The target is a bacterial arsenate reductase, an enzyme that reduces arsenate to arsenite. Its site combines a loop and helix running from Tyr9 to Glu24 with nearby residues including Arg60, Gly62, Glu63, Arg94, Arg107 and Leu109. Much of it is positively charged.

Target sequence: MSDIILYHYSRCSKSRAALALLEERGINATVVHYVDTPLNAQQLSALLSKLNLTARQLMRSGESAYSEMGLDNPDLSEAQLIDAMVQAPILMQRPILEVGQRAAIGRPLDNLTELLA

Starting binder, a helical miniprotein of 75 residues: RSFAIIQAELFLSYEPEEFSIQVLREEIEDIEEFLRNARVDPNSPRDQRILRRLRRLLRRHRRRMKRVLRRKAAQ

Predicted structure:
């Protein structure tokens, strides 16, 4: 069985839509509630590699934590931005579906459909 | 139960007071998009009741957003 992981936040409607998509298709995925159980730096780095994104591209700049932690500073390193998401997991974009060595952000949700195709 | 009805029920799981400003904004946008595009059974009283609840929830979210923005502007 391929490893299928959904990074989920229940208060996000797009994340709930991703969960509903998996349920409708009968896909048995591991659901990671990443705000409650944060990824560590190594896990985030691996996920970024599968997404082919930088940490800054994964971050939600609209969250209050983003401005409160000064994350718009362009001089911050990749490691510093990853550490910020470890400390404030709400900063990470969601939903994310990981299928083996590939991953996609479900914005739009069709990105997940394409990943599962 | 159709995928559209599952999505509608998932929106109904949360009250406006449980959301931060950014989450509430995204929730409003997502409900609006859902209502524009969703295909539900027009002859199902159950489906139509769920849609009425969702429209009522959207009004509550919009009122909550207005209150929050007014308080922030007064600070």
């Amino acid at each position: 069985m391929s490893d299928i992981i959904l990074y989920h936040y229940s208060r996000c409607s797009k994340s709930r839509a991703a969960l509903a998509l998996l349920e409708e298709r009968g896909i048995n995925a591991t659901v990671v509630h990443y705000v409650d159980t944060p990824l560590n730096a190594q896990q985030l780095s691996a996920l970024l590699s599968k997404l082919n994104l930088t940490a800054r591209q994964l971050m939600r700049s609209g969250e209050s934590a983003y401005s409160e932690m000064g994350l718009d500073n362009p001089d911050l390193s990749e490691a510093q931005l990853i550490d910020a998401m470890v400390q404030a997991p709400i900063l990470m974009q969601r939903p994310i579906l990981e299928v083996g060595q590939r991953a996609a952000i479900g914005r739009p949700l069709d990105n997940l459909t394409e990943l599962l195709a | 139960r159709s995928f559209a009805i599952i999505q509608a029920e998932l929106f109904l799981s949360y009250e406006p007071e449980e959301f931060s400003i950014q989450v509430l904004r995204e929730e409003i946008e997502d409900i609006e998009e859902f209502l524009r595009n969703a295909r539900v059974d027009p002859n199902s009283p159950r489906d139509q009741r769920i849609l009425r609840r969702l429209r009522r929830l959207l009004r509550r979210h919009r009122r909550r957003m207005k209150r929050v923005l007014r308080r922030k502007a007064a600070q």

All structures and binding effects here are computed, and no binder has been made or tested. Each candidate is compared with the parent sequence, the best design up to that point. Residues are the binder's unless assigned to the target.

## Candidate 1

Arg1 to Ser, Phe19 to Leu and Gln22 to Glu are together predicted to improve binding. Position 19 stops packing on target Arg11, and position 22 leaves target Gly62. Elsewhere, Glu26 and Glu33 gain salt bridges to target Arg94 and Lys14, respectively. A more negative binder may suit this basic site, though no substitution is isolated. This becomes the parent sequence.

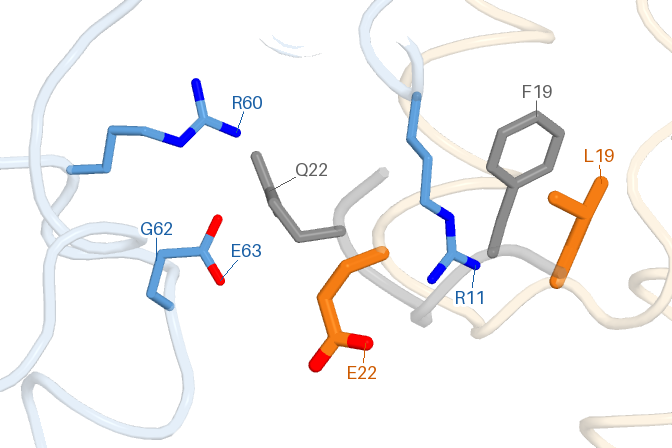
Gln22 to Glu and Phe19 to Leu near target Arg11, Arg60, Gly62 and Glu63, with old side chains gray, new ones orange and target residues blue. Each close-up shows one of several predicted models, with close polar atoms joined by dashes; some don't hold up in repeat predictions, and the text doesn't count them.

## Candidate 2

With Phe3 to His, Phe11 to Ser and Glu27 to Ile, the design ranks far lower and has no reliable placement. In the parent, Phe3 rests on target Ala20, Leu21, Glu24 and Leu109, Phe11 covers target Ser13, and Glu27 pairs with target Arg16. Nonpolar packing and a charge pair are thus disturbed at once.

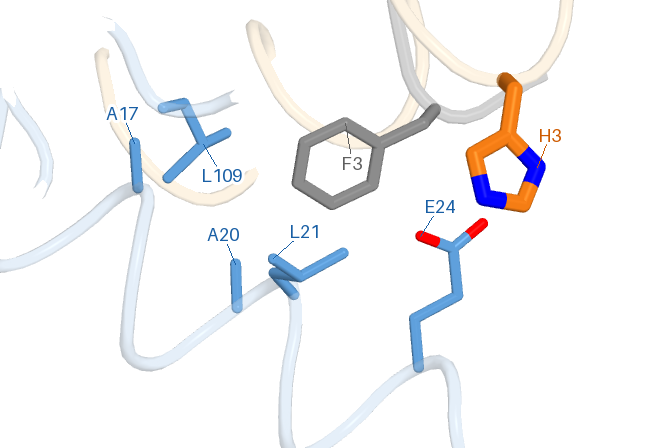
Phe3 to His beside target Ala20, Leu21, Glu24 and Leu109.

## Candidate 3

Glu26 to Trp is expected to hurt greatly, leaving the binding mode uncertain. The glutamate, on the second helix, forms salt bridges with target Arg60, Arg94 and Arg107. A bulky, neutral indole presumably cannot satisfy that cluster of positive charge.

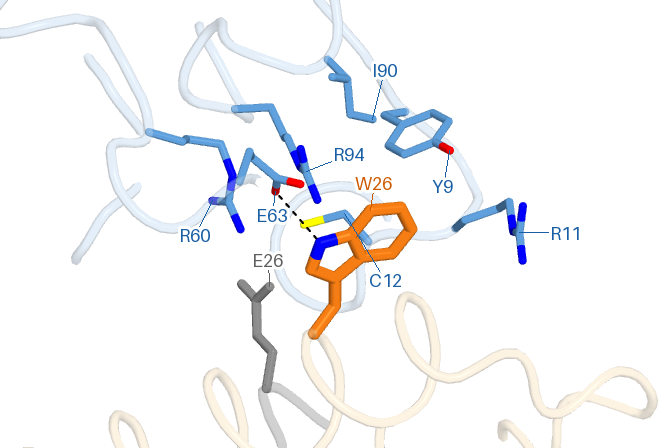
Glu26 to Trp near target Arg11, Arg60 and Arg94.

## Candidate 4

Ala4 to Val, Glu29 to Arg and Ile31 to Leu underperform badly in silico, with no dependable docking. None of the original residues steadily touches the target, so contacts do not explain this. Altered helix packing or added positive charge could contribute.

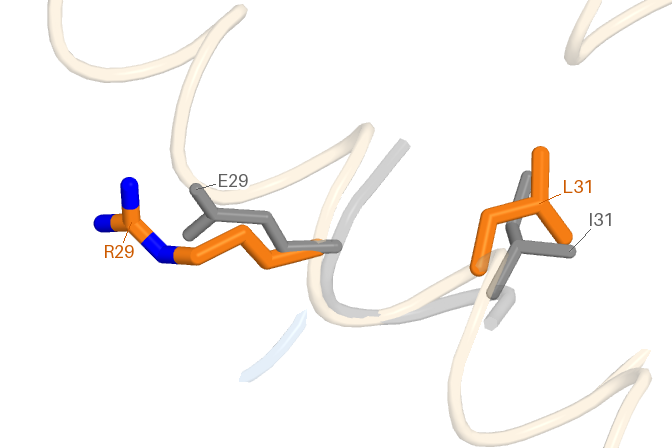
Glu29 to Arg and Ile31 to Leu, with no target residue close enough to draw.

## Candidate 5

Glu27 to Ser, Asp30 to Ser and Glu33 to Asp make the modelled interface deteriorate sharply, and no clear pose emerges. In the parent, Glu27 pairs with target Arg16, Asp30 with target Lys14 and Ser13, and Glu33 with that same lysine. Removing or shortening these acids probably undoes the charge matching along the second helix.

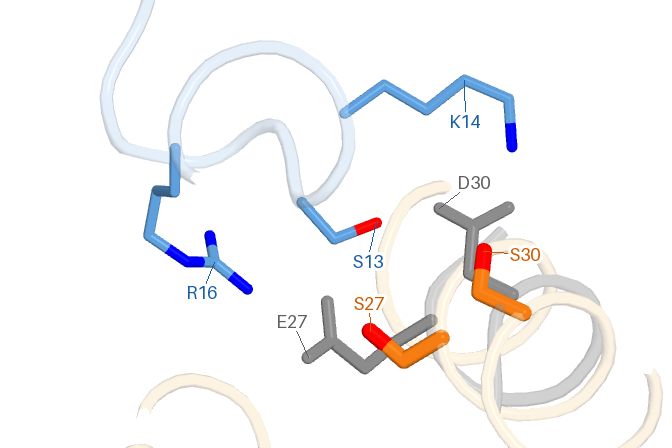
Asp30 to Ser and Glu27 to Ser, overlaid on the parent's pose, near target Ser13, Lys14 and Arg16.

## Candidate 6

Val23 to Glu is predicted to improve binding greatly. Valine only grazes target Arg11, whereas glutamate forms a salt bridge with it, hydrogen-bonds to target Tyr9 and packs against both. Its reach and carboxylate appear to suit these polar partners. Glu22 also gains a salt bridge to target Arg60, while Glu33 loses its own. The substitution is carried forward.

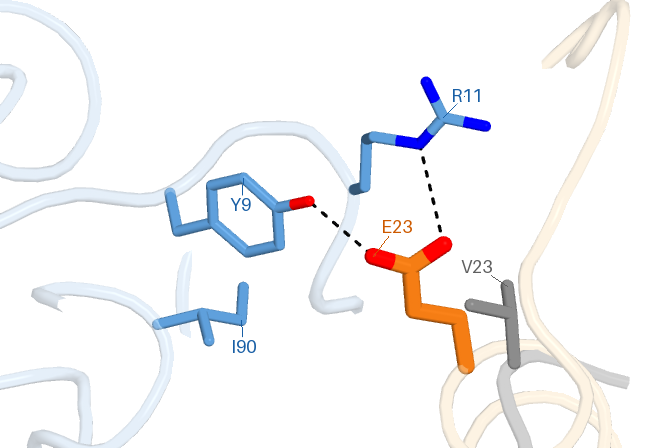
Val23 to Glu beside target Tyr9, Arg11 and Ile90.

## Candidate 7

Glu18 to Lys, Glu23 to Trp and Glu33 to Arg rank lower. The binder adopts a different pose: position 18 loses its backbone hydrogen bond to target Arg11, Trp23 lies on target Lys14, and Arg33 sits near the like charge of target Arg60. Giving up so much negative charge likely disfavors the earlier placement.

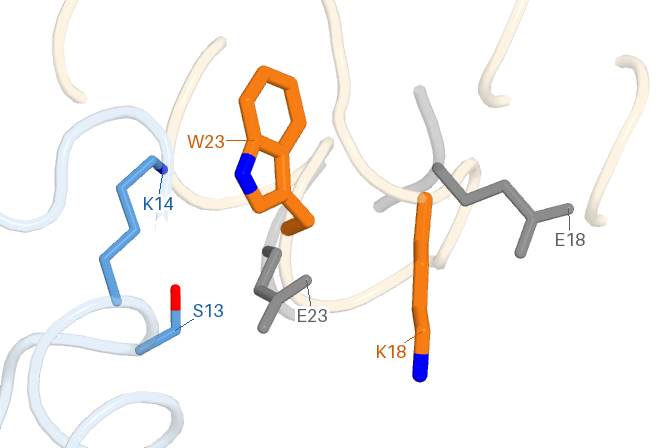
Glu23 to Trp and Glu18 to Lys near target Ser13 and Lys14, with the parent overlaid on the new pose.

## Candidate 8

Tyr14 to His is predicted to impair binding severely. From the loop after the first helix, tyrosine packs against target Arg11 and Arg16, while histidine makes no lasting contact. The larger ring probably offers these arginines a better surface to lie against.

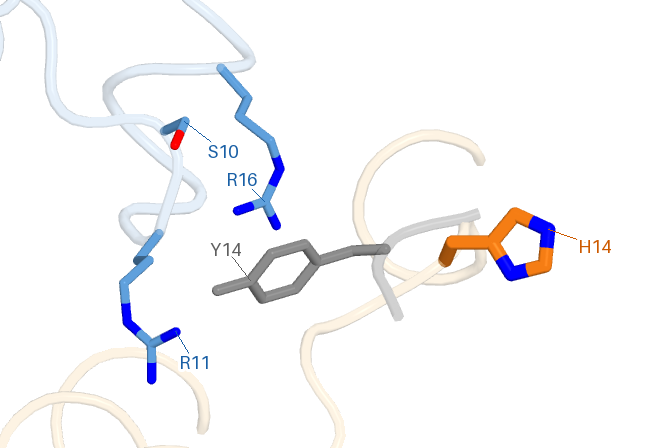
Tyr14 to His near target Ser10, Arg11 and Arg16.

## Candidate 9

The combination of Tyr14 to Thr, Leu19 to Phe and Glu22 to Arg underperforms in silico. Thr14 hydrogen-bonds to target Arg16 but misses target Arg11, which Phe19 touches as leucine did. Arg22 trades the salt bridge with target Arg60 for a hydrogen bond to the target's Gly62 backbone. Glu26 also parts from target Arg94 and Arg107, so lost charge pairing may be responsible.

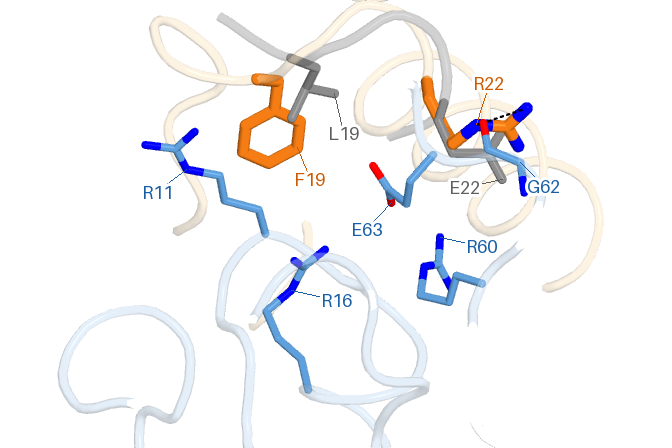
Glu22 to Arg and Leu19 to Phe near target Arg11, Arg60 and Gly62.

## Candidate 10

Phe3 to His, Glu18 to Tyr and Glu27 to Asp are expected to hurt considerably, and the binder finds no trustworthy position. Histidine is more polar than the phenylalanine on target Leu21 and Leu109, and aspartate may fall short of target Arg16. Glu18's backbone bond to target Arg11 could also suffer.

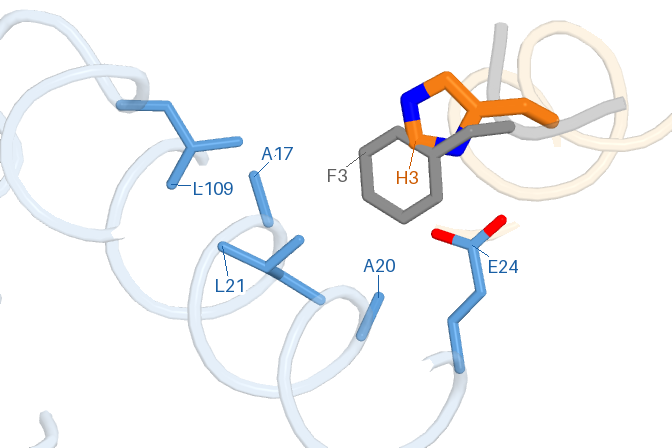
Phe3 to His against target Ala20, Leu21 and Leu109.

## Candidate 11

Given Ile6 to Tyr, Tyr14 to Phe and Glu22 to Asp, the modelled interface deteriorates. Tyr6 gains packing on target Ala20, but Phe3 loses it. Phe14 keeps target Arg16 without target Arg11. Asp22 gives up target Arg60, hydrogen-bonds to target Ser64 and approaches target Glu63, where repulsion is plausible.

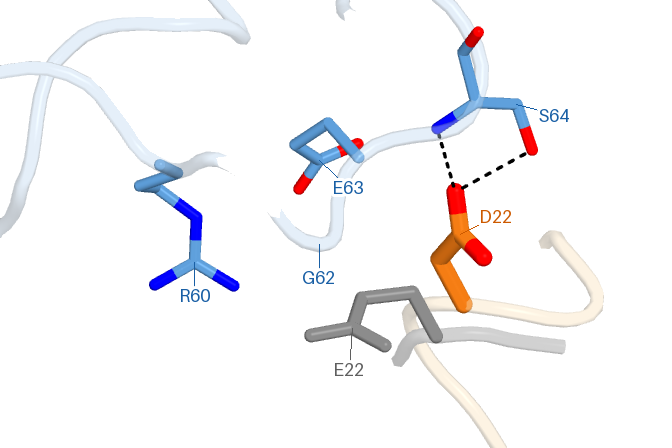
Glu22 to Asp among target Arg60, Gly62, Glu63 and Ser64.

## Candidate 12

Leu10 to Phe, Glu23 to Asp and Glu26 to Arg rank far lower, with no credible complex. Leu10 only brushes the target in the parent, and Asp23 shortens the reach toward target Tyr9 and Arg11. Arg26, a positive charge facing the target's arginine cluster, is the likeliest cause, though it is not tested alone.

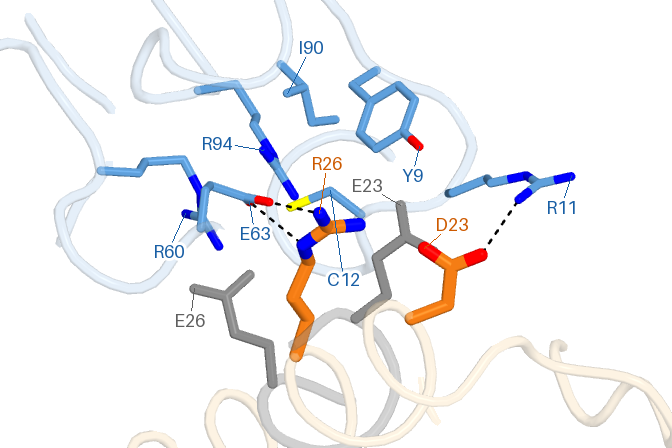
Glu26 to Arg and Glu23 to Asp near target Tyr9, Arg11, Arg60 and Arg94.

## Candidate 13

Ile5 to Leu, Ser13 to Val and Ala73 to Met together outperform the parent in silico. Only Val13 touches the target, packing on its Arg16 where serine had no steady contact. Leu10 also settles on target Arg16 and Ala17, with a backbone hydrogen bond to the arginine. A snugger first helix may outweigh Glu22's lost salt bridge to target Arg60. All three substitutions enter the parent sequence.

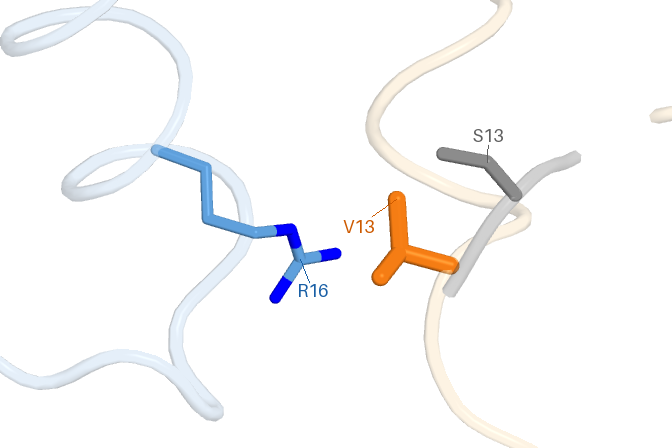
Ser13 to Val beside target Arg16.

## Candidate 14

Glu33 to Arg leaves predicted binding about the same. A salt bridge with target Lys14 gives way to neighboring like charges, and Glu26 loses target Arg94. The pairing at position 33 seems dispensable, perhaps because it lies at the interface's edge.

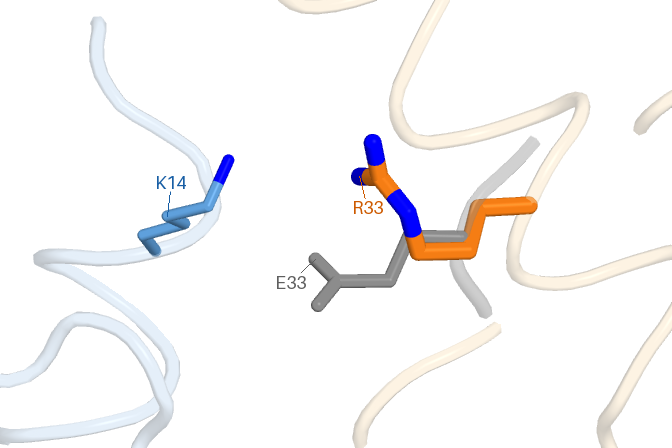
Glu33 to Arg beside target Lys14.

## Candidate 15

Glu22 to Tyr is predicted to impair binding strongly. The ring keeps the packing on target Gly62 and Glu63 and adds target Arg60, but Glu26 loses its salt bridge to target Arg94. Added bulk or lost negative charge may unsettle that neighboring interaction.

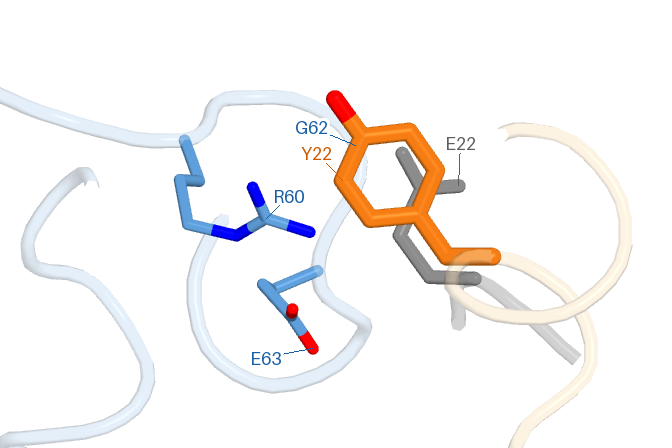
Glu22 to Tyr against target Arg60, Gly62 and Glu63.

## Candidate 16

For Gln7 to Glu, Leu10 to Val and Glu18 to Met, the ranking is much lower. Positions 7 and 10 keep their contacts, but Met18 lacks the backbone hydrogen bond to target Arg11. Glu27 shifts from the target's Ser13 to its Arg16. These modest changes only partly explain the drop.

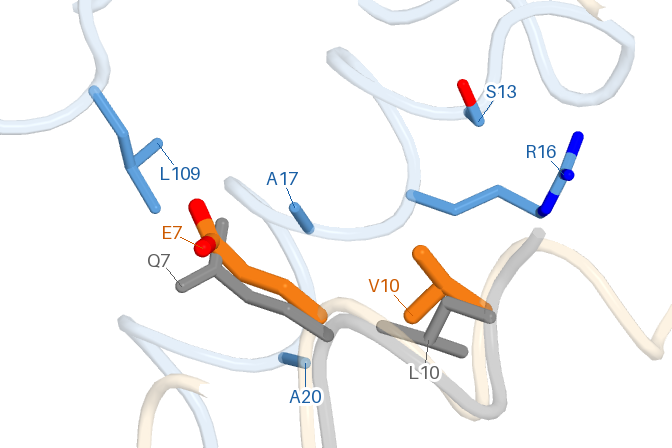
Leu10 to Val and Gln7 to Glu near target Arg16, Ala17 and Leu109.

## Candidate 17

The modelled interface deteriorates markedly with Phe3 to His, Leu10 to Phe and Phe11 to Trp. His3 leaves target Ala20 and Leu21 and hydrogen-bonds to target Asp110. Phe10 spreads over more of the target helix, and Trp11 hydrogen-bonds to target Ser13. The new contacts apparently fail to replace Phe3's nonpolar packing, or the larger rings fit poorly.

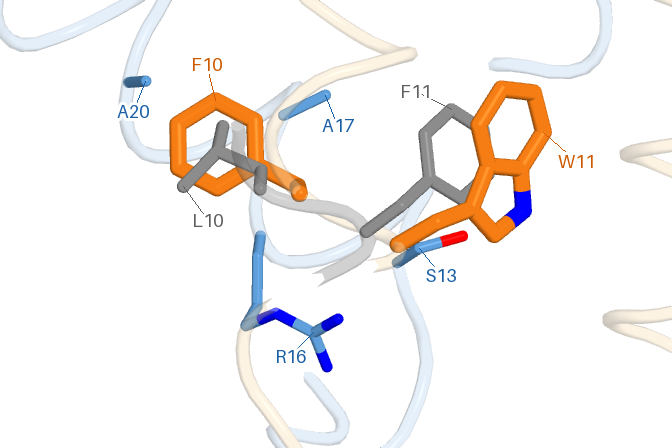
Leu10 to Phe and Phe11 to Trp along target Ser13, Arg16, Ala17 and Ala20.

## Candidate 18

Gln7 to Arg ranks level with the parent. Glutamine scarcely meets the target, while arginine hydrogen-bonds to target Ser13 and packs on target Ala17. It also nears target Lys14, which loses its salt bridge with Glu33, so gains and costs may cancel.

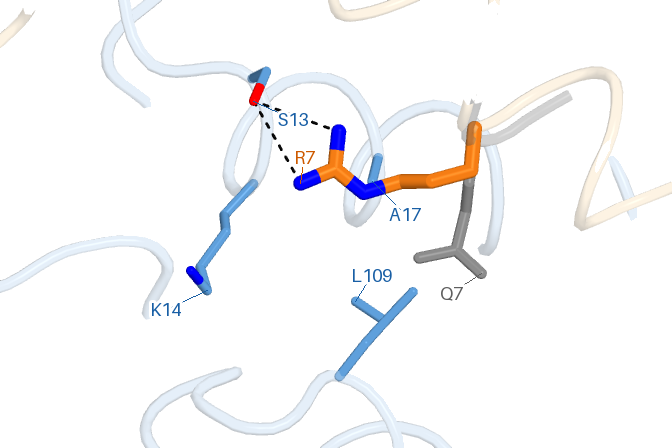
Gln7 to Arg near target Ser13, Lys14 and Ala17.

## Candidate 19

Phe3 to Ile, Phe11 to Thr and Glu23 to Phe are expected to hurt substantially. Ile3 retains target Leu21 and Leu109 but misses target Ala20, Thr11 hardly reaches target Ser13, and Phe23 loses the hydrogen bond to target Tyr9. Both helices seem to fit less well.

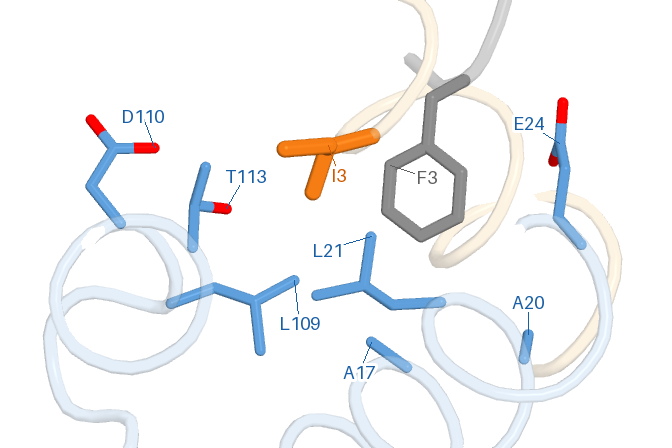
Phe3 to Ile near target Ala20, Leu21 and Leu109.

## The resulting design

The best design is candidate 13, which also carries the substitutions of candidates 1 and 6. It ranks far above the start, and its interface is predicted with confidence.

Final sequence: SSFALIQAELFLVYEPEELSIEELREEIEDIEEFLRNARVDPNSPRDQRILRRLRRLLRRHRRRMKRVLRRKMAQ

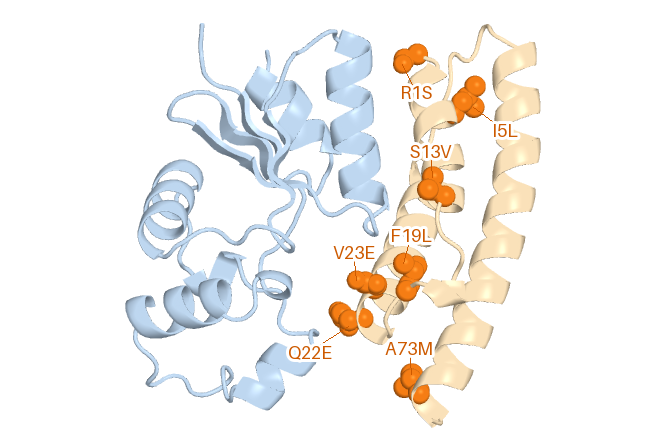
The final complex, with the target pale blue, the binder pale orange and side chains that differ from the start as orange spheres.

## What the target wants

The predictions favor an acidic face on the second helix. Single substitutions support Glu26 against target Arg60, Arg94 and Arg107, Glu23 at target Tyr9, and Glu22 by target Gly62 and Glu63. Glu27 at target Ser13 and Asp30 at target Lys14 and Arg107 complete that face, although they are only changed in combinations.

In the loop, the models prefer Tyr14 against target Ser10, Arg11 and Arg16, along with Glu18's backbone bond to that Arg11. On the first helix, grouped substitutions point to nonpolar side chains: Phe3 on target Ala20, Leu21 and Leu109, Phe11 on target Ser13, and Leu10 and Val13 on target Arg16.

The predictions argue against aromatic or positive residues at positions 22 and 26, losing the acid at 23, and histidine at 3 or 14. Positions 7 and 33 each tolerate arginine, without predicted benefit.